# Minibinder design review: Brachyspira O-linked GlcNAc transferase

The target is O-linked GlcNAc transferase from Brachyspira, possibly a single domain of it.

Target sequence: MNSKENQYFYSALNNINKKEYDKAIEDLLKVIELDEKNLDAYYNLAAVYYDIKDYDNAIKTYNKSIEIYPHDFDIYYSKAQIYLEKNEIEKAIEDLEKAISLNKAYSDAYYLLSVCYRRHKKYKTALKYLKETLKYNSEDYIAYYDVYRIYNIFIKHEKDNEKKEKYEKLSQKYLKKSADLGYDKALEMLKD

Starting minibinder: MSAQQLRGSRSQRRALELFERSAEAILKFARESPDPASLLRALRMIAALADFYERRASAFSDD

The predicted pose of the binder on its target:
Amino acid sequence: MNSKENQYFYSALNNINKKEYDKAIEDLLKVIELDEKNLDAYYNLAAVYYDIKDYDNAIKTYNKSIEIYPHDFDIYYSKAQIYLEKNEIEKAIEDLEKAISLNKAYSDAYYLLSVCYRRHKKYKTALKYLKETLKYNSEDYIAYYDVYRIYNIFIKHEKDNEKKEKYEKLSQKYLKKSADLGYDKALEMLKD
Amino acid sequence: MSAQQLRGSRSQRRALELFERSAEAILKFARESPDPASLLRALRMIAALADFYERRASAFSDD
């Protein structure tokens, strides 16, 4: 391992700790110059850009790492998170679809797709992606809570009493599962 | 934050993974130092960085 590379990486983390972000960026760029395959340097660099709200450079940093690791599905997920922060929902969906094309069991990407479609008020589509989330991660208490919330929306707009009762049963089932897994919001909703 | 909440949160899981790799790099640097105080300094640095990585864990809560 390159000892200069390690020194710059250590210096970057020290500068992050001191909130000297300009110096941390300089250090991380030196790490990448010395070893363009250092994925941790790309992630820390993007994290610094994110923390100072420089989303464009965070995206450019991820794009450069994609040139080196085009099949690393986590990078596309991370880029989609930045696009969601920018409220560029369609670009986030594009990256998330790439992530699941590379890993069909990527629960986190299905969850974030559910967030994208919920922002468009496409609740049935969001529910489908939440069920994919839970298929690959049955302990995702936030996903269970989000299913509960969508069924509450269905209850509010449903006029057929039989469907309404079905949605109420499903709503409580998912709320209880979320609470059983320890989600504080679900636990609060079950209190009187 | 409980261990069950950390295990169930995707954003916090990724922030934890990045934190762990960064902590490993700091400890590796400390182990290569002949200074016996280097490990204590590394542990303090790791603890201070937790907040930086924790902020990413909350970025995508949907109201």
């Amino acid at each position: 391992m390159n000892s200069k590379e390690n020194q710059y990486f250590y210096s970057a983390l020290n500068n992050i700790n001191k909130k000297e972000y300009d110096k941390a960026i300089e250090d991380l760029l030196k790490v990448i110059e010395l070893d363009e395959k250092n994925l941790d340097a790309y992630y820390n660099l993007a994290a610094v850009y994110y923390d100072i709200k420089d989303y464009d450079n965070a995206i450019k940093t991820y794009n450069k790492s994609i040139e080196i690791y085009p099949h690393d599905f986590d990078i596309y997920y991370s880029k989609a998170q930045i696009y969601l922060e920018k409220n560029e929902i369609e670009k986030a969906i594009e990256d998330l679809e790439k992530a699941i094309s590379l890993n069909k069991a990527y629960s986190d990407a299905y969850y974030l797709l559910s967030v994208c479609y919920r922002r468009h008020k496409k609740y049935k589509t969001a529910l489908k992606y939440l069920k994919e989330t839970l298929k690959y991660n049955s302990e995702d208490y936030i996903a269970y809570y989000d299913v509960y919330r969508i069924y509450n929306i269905f209850i509010k707009h449903e006029k057929d009493n039989e469907k309404k009762e079905k949605y109420e049963k499903l709503s409580q089932k998912y709320l209880k599962k979320s609470a059983d897994l320890g989600y504080d919001k679900a636990l609060e909703m079950l209190k009187d | 934050m409980s261990a069950q909440q950390l295990r169930g949160s995707r954003s916090q899981r990724r922030a934890l993974e990045l934190f762990e790799r960064s902590a490993e790099a700091i400890l590796k640097f400390a182990r290569e130092s002949p200074d016996p105080a280097s490990l204590l300094r590394a542990l303090r640095m790791i603890a201070a960085l937790a907040d930086f990585y924790e902020r990413r864990a909350s970025a995508f809560s949907d109201d």

None of these binders has been made or tested, so all structures and binding effects are predictions.

## The helical face and the N-terminal end

As long as Met45→Trp + Phe52→Gln is included, the binder is predicted to fall far short of the reference, the best design so far (initially the starting sequence). Both positions lie in binder helix 3: Met45 rests against target Tyr10, Leu13 and Asn14, and Phe52 covers target Ile16, Ala47, Val48 and Asp51. The mutant cannot be placed reliably. Tryptophan may crowd the first site, and polar glutamine may suit the largely nonpolar second one poorly.

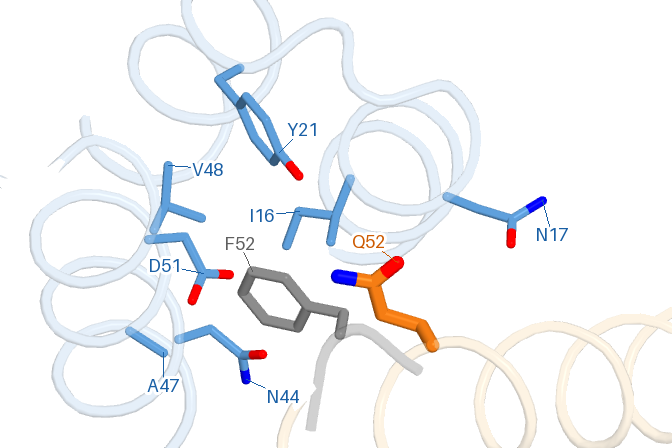
Binder Phe52→Gln near target Ile16, Ala47, Val48 and Asp51, with the old side chain gray, the new one orange and target residues blue. These views use one predicted model apiece and draw its polar contacts as dashes; the description keeps to bonds found in a majority of the models.

Due to Gln5→Lys + Ser22→Leu + Arg55→Lys, the modelled interaction is severely undermined. In the reference, Gln5 in helix 1 touches target Tyr141, Ser22 in helix 2 meets target Leu13, and Arg55 forms a salt bridge with target Asp51. No dependable binding mode emerges. Leucine may be too large for the serine's space, or lysine may reproduce arginine's pairing poorly.

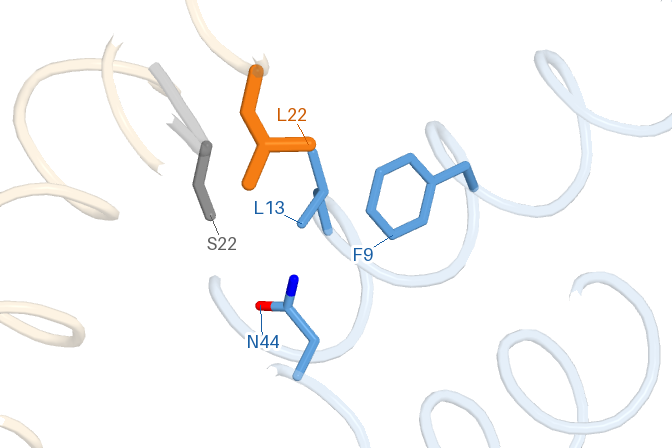
Binder Ser22→Leu beside target Phe9, Leu13 and Asn44.

Following Arg10→Tyr + Phe29→Leu + Leu49→Phe, the binder is expected to bind less tightly. Its loop residue Arg10 pairs with target Asp108 and Asp140, which neutral tyrosine cannot do through charge. The other mutations shrink the side chain against target Gln7 and Tyr10 and enlarge the one against target Ile16 and Asn17. The mutant's placement is uncertain, and any of the three could be responsible.

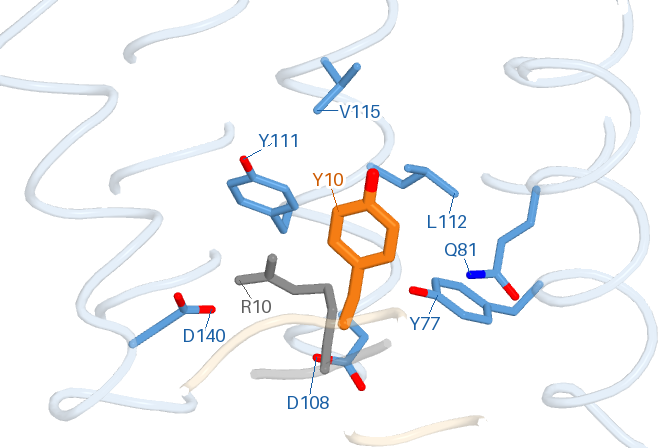
Binder Arg10→Tyr near target Asp108, Tyr111 and Asp140.

With Gln4→Phe + Leu6→Val + Arg13→Lys, the binder is predicted to track the reference closely. Binder Gln4 gives up its hydrogen bond to the backbone of target Leu181, and none of the new side chains makes a lasting contact. The salt bridge from binder Arg7 to target Glu139 also disappears, suggesting that these helix 1 contacts contribute little.

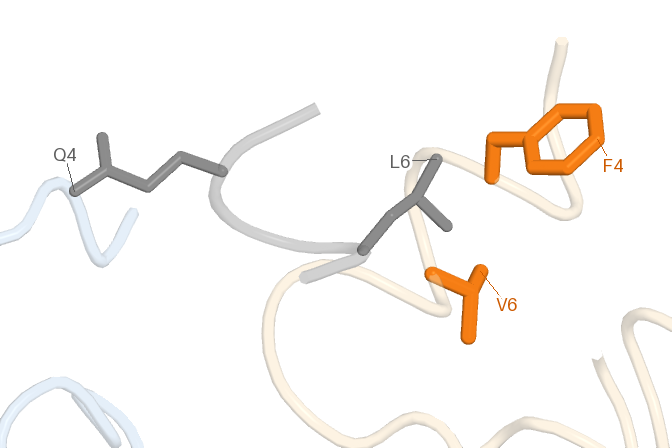
Binder Gln4→Phe + Leu6→Val, with the old binder overlaid on the new pose and no target residue close enough to draw.

## The middle of the interface and its edges

Due to Ser11→Gly + Tyr53→Leu, the computed interaction is undermined. Binder Ser11, in a loop, only grazes target Tyr77 and Gln81, while Tyr53 in helix 3 hydrogen-bonds to target Asn44. The mutant has no trustworthy pose. Leucine's inability to make that bond is one plausible cause, and extra loop flexibility from glycine is another.

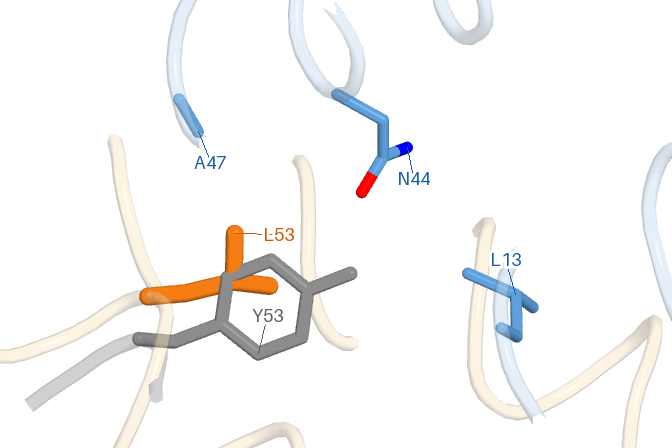
Binder Tyr53→Leu near target Leu13, Asn44 and Ala47.

Following Phe29→Gln + Phe52→Gln + Arg56→Gln, predicted binding is far weaker. The mutations remove the rings lying against target Tyr10 and the Ile16/Val48 patch, and shorten the side chain over target Ala47. The model finds no convincing arrangement. Both mutants containing Gln52 fare very badly, consistent with a need for nonpolar bulk there, though neither isolates it.

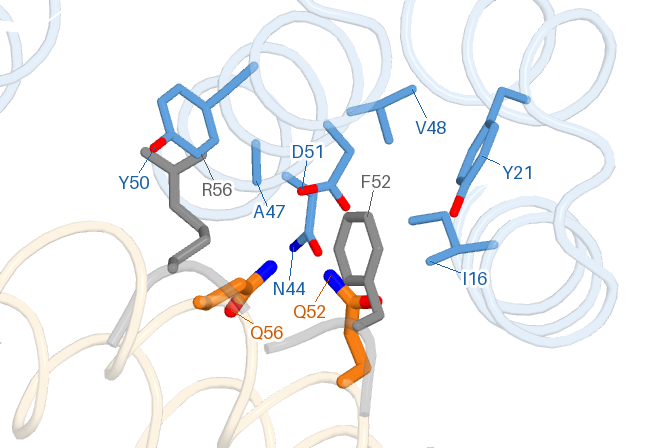
Binder Phe52→Gln + Arg56→Gln near target Ile16, Ala47, Val48 and Asp51.

As long as Ile26→Val + Phe29→Tyr + Ala48→Met is included, the binder should stay level with the reference in predicted affinity. Val26 retains contact with target Tyr10 and Leu13, and Tyr29 keeps target Gln7 and Tyr10 while reaching Asn6. Binder Met48 settles against target Asn17, which alanine only brushed. This face appears to tolerate conservative changes, but the added contacts bring no net gain.

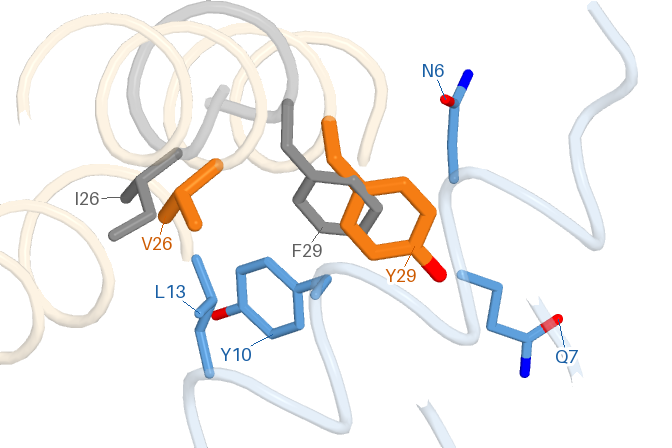
Binder Phe29→Tyr + Ile26→Val beside target Asn6, Gln7, Tyr10 and Leu13.

Leu6→Gln + Ser9→Asp leaves the modelled interaction essentially undisturbed. Binder Gln6 skims target Asp184, where leucine had no stable partner, and Asp9 skims target Tyr141 and Ile142, much as serine did Tyr141. Both helix 1 positions seem too peripheral to matter much. Binder Asp62 also loses its salt bridge to target Arg118 without evident cost.

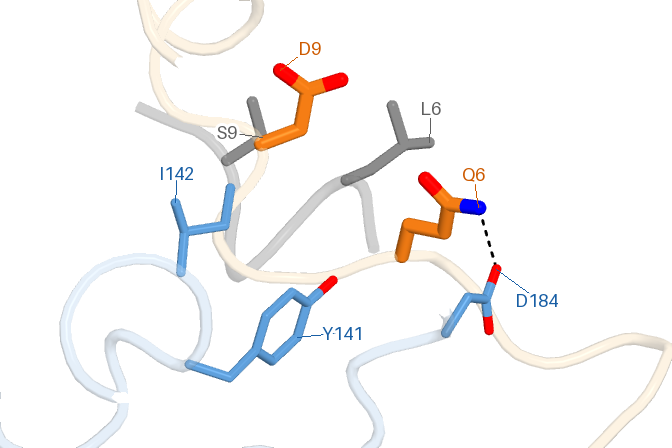
Binder Leu6→Gln + Ser9→Asp near target Tyr141, Ile142 and Asp184, with the old binder overlaid on the new pose.

Following Arg21→Ser + Ile26→Pro, the binder is expected to bind much less tightly. Serine cannot replace the salt bridge from binder Arg21 to target Asp40. Proline, which lacks a backbone NH, probably distorts helix 2 where Ile26 meets target Tyr10 and Leu13. No reliable pose is available to distinguish these explanations.

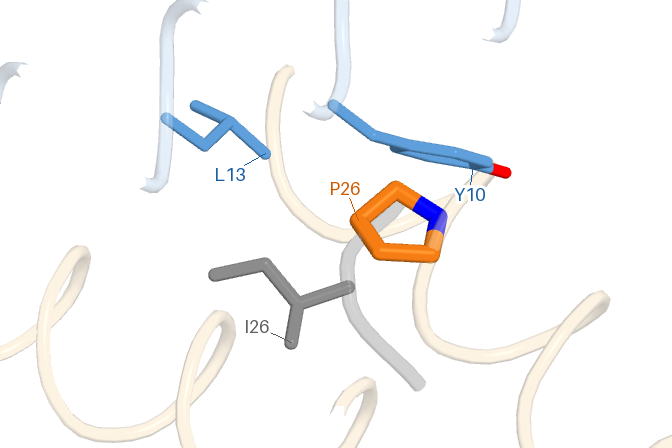
Binder Ile26→Pro beside target Tyr10 and Leu13.

## The C-terminal tail and helix 2

With Arg56→Thr + Ala59→Arg, the binder is predicted to outbind the reference by a wide margin. In the binder's tail, Ala59 made only glancing contact with target Tyr50 and Glu85. Arg59 instead forms salt bridges with target Asp108 and Asp140 and lies against Tyr111 and Ile142, while Thr56 loosens the contact with target Ala47. Binder Arg10 shifts toward target Phe73 and Asp74.

A long, positive side chain suits this acidic and aromatic pocket, making Arg59 the likelier contributor, although it is not tested alone. Both mutations are carried into the new reference.

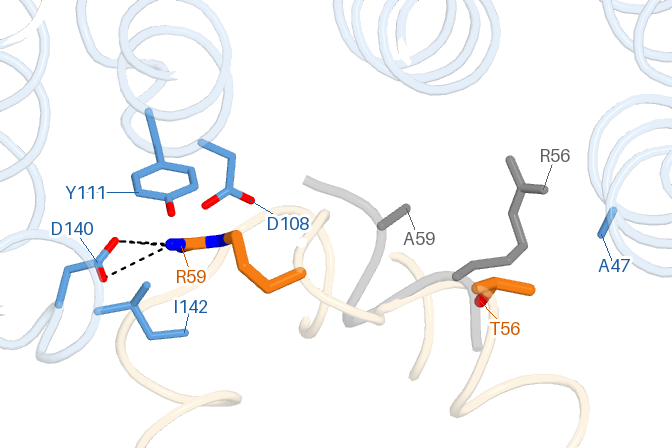
Binder Ala59→Arg + Arg56→Thr near target Ala47, Asp108, Tyr111, Asp140 and Ile142, with the old binder overlaid on the new pose.

Due to Glu17→Arg + Asp63→Leu, the predicted interaction is weakened. Binder Glu17 had no consistent partner, and Arg17 only just reaches target Asp74. At the binder's C-terminus, the salt bridge to target Arg149 gives way to a backbone hydrogen bond. Binder Arg59 also loses its pairing with target Asp108. These losses may outweigh the closer fit of binder Thr56 against target Ala47 and Tyr50. Neither mutation is kept at this point.

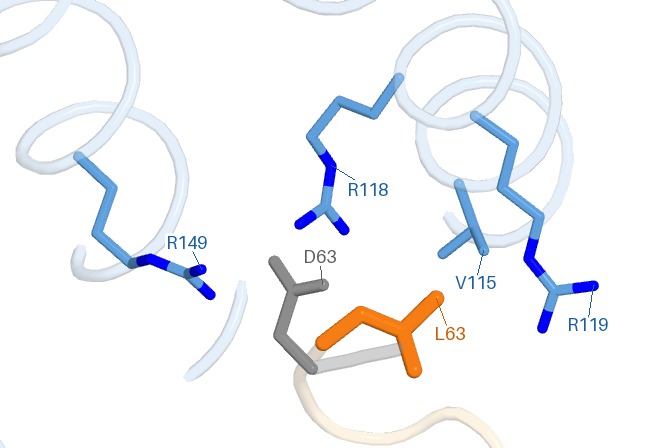
Binder Asp63→Leu near target Val115, Arg118, Arg119 and Arg149.

Following Arg14→Val + Ala25→Phe + Asp63→Leu, the binder is expected to bind more tightly. In helix 2, Ala25 touched only target Phe9, whereas Phe25 spreads across Asn6, Phe9, Tyr10 and Leu13, a largely nonpolar surface suited to a ring. Binder Val14 gives up arginine's hydrogen bonds to target Ser78 and the Asp74 backbone, and nestles against Asp74 and Tyr77. The pose shifts, and binder Arg13 takes over from Arg10 in pairing with target Asp74.

Binder Leu63 now lies along target Arg118 and Arg149. It appears in both a weaker and a stronger predicted binder, so its own contribution is unresolved. All three mutations join the reference.

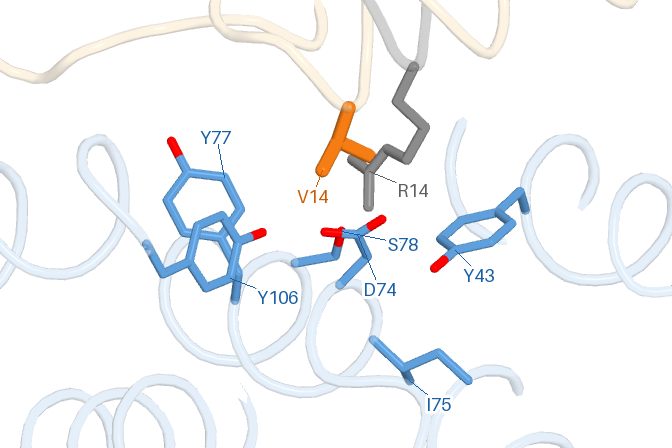
Binder Arg14→Val near target Tyr43, Asp74, Tyr77 and Ser78.

As long as Glu32→Pro + Arg59→Lys + Phe60→Tyr is included, the binder is predicted to trail the reference badly. Binder Glu32 has only marginal contact with target Met1 and Asn2, but proline could disturb helix 2. Lysine may not match Arg59's fit against target Tyr111 and Asp140. Tyrosine adds a hydroxyl where Phe60 sits among target Gln81, Leu84, Glu85, Leu112 and Val115. The mutant's pose is too uncertain to assign a cause.

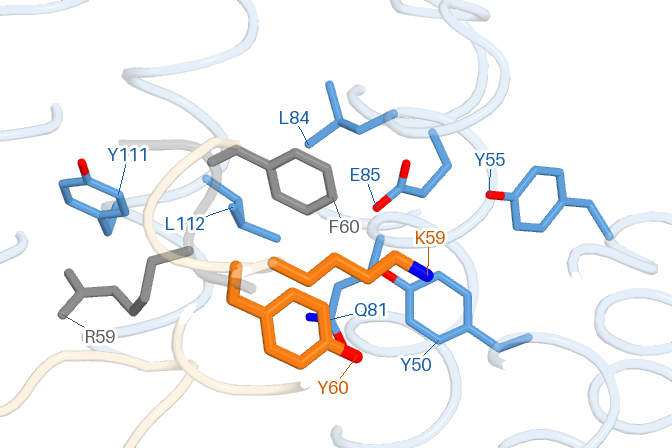
Binder Phe60→Tyr + Arg59→Lys near target Gln81, Leu84, Glu85, Tyr111 and Leu112, with the mutant overlaid on the reference pose.

Due to Gln12→Met + Arg13→Tyr + Arg21→Pro, the computed interaction is greatly weakened. Binder Met12 loses glutamine's hydrogen bonds to target Tyr77 and Gln81. Tyr13 loses the salt bridge to target Asp74 and the backbone hydrogen bond to Asp108, and Pro21 loses the salt bridge to target Asp40. Binder Val14 also drops its contacts. Removing so many polar links, perhaps while bending helix 2, probably loosens this whole stretch.

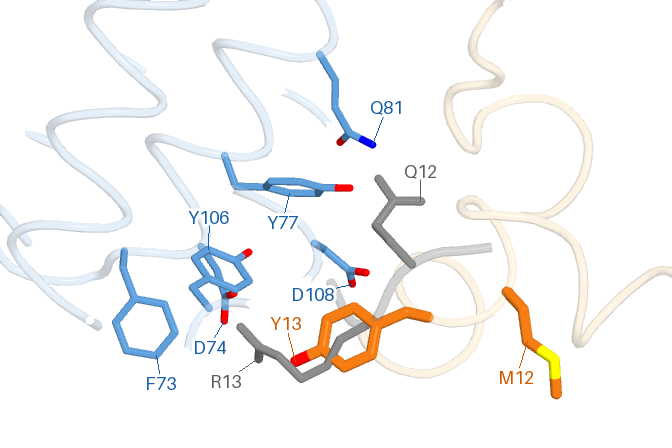
Binder Arg13→Tyr + Gln12→Met near target Asp74, Tyr77, Gln81 and Asp108.

Following Phe25→Met + Tyr53→Phe, modelled binding is much weaker. Binder Met25 still meets target Asn6, Phe9 and Tyr10 but no longer Leu13. Binder Phe53 stays against target Asn44 but lacks the hydroxyl to hydrogen-bond with it. Both Tyr53 replacements remove that group and occur in poorer mutants, which suggests that it matters without proving it.

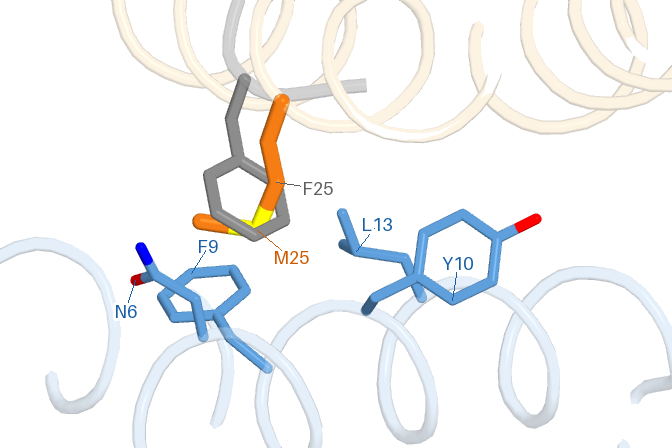
Binder Phe25→Met beside target Asn6, Phe9, Tyr10 and Leu13.

## What the target asks of a binder

The best design carries Arg14→Val + Ala25→Phe + Arg56→Thr + Ala59→Arg + Asp63→Leu. It has a confidently modelled interface and is predicted to bind far better than the starting design.

Final sequence: MSAQQLRGSRSQRVALELFERSAEFILKFARESPDPASLLRALRMIAALADFYERTASRFSDL

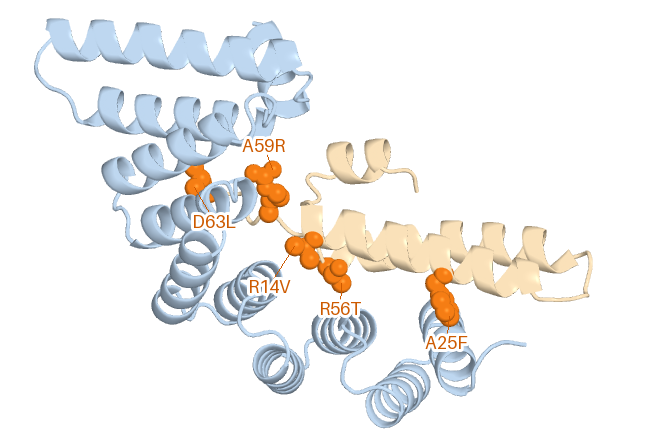
The final complex, with the target pale blue, the binder pale orange and side chains that differ from the start as orange spheres.

Every mutant combines mutations, so preferences at single positions are inferences. The predictions favor a nonpolar face over target Phe9, Tyr10, Leu13, Ile16 and Val48. It comes from aromatic rings at binder positions 25, 29 and 52, supported by Ile26, Met45 and Leu49. In the tail, they favor binder Phe60 against target Leu84, Leu112 and Val115.

They also favor arginines facing the target's aspartates: binder Arg13 with Asp74, Arg21 with Asp40, Arg55 with Asp51 and Arg59 with Asp140. Hydrogen bonds from binder Tyr53 to target Asn44, and from binder Gln12 to target Tyr77 and Gln81, look worth keeping.

Binder helix 1 appears tolerant at positions 4, 6 and 9. The predictions argue against prolines in helix 2, glutamine in place of the interface phenylalanines, extra bulk at binder positions 22, 45 and 49, and assuming that lysine can stand in for a salt-bridged arginine.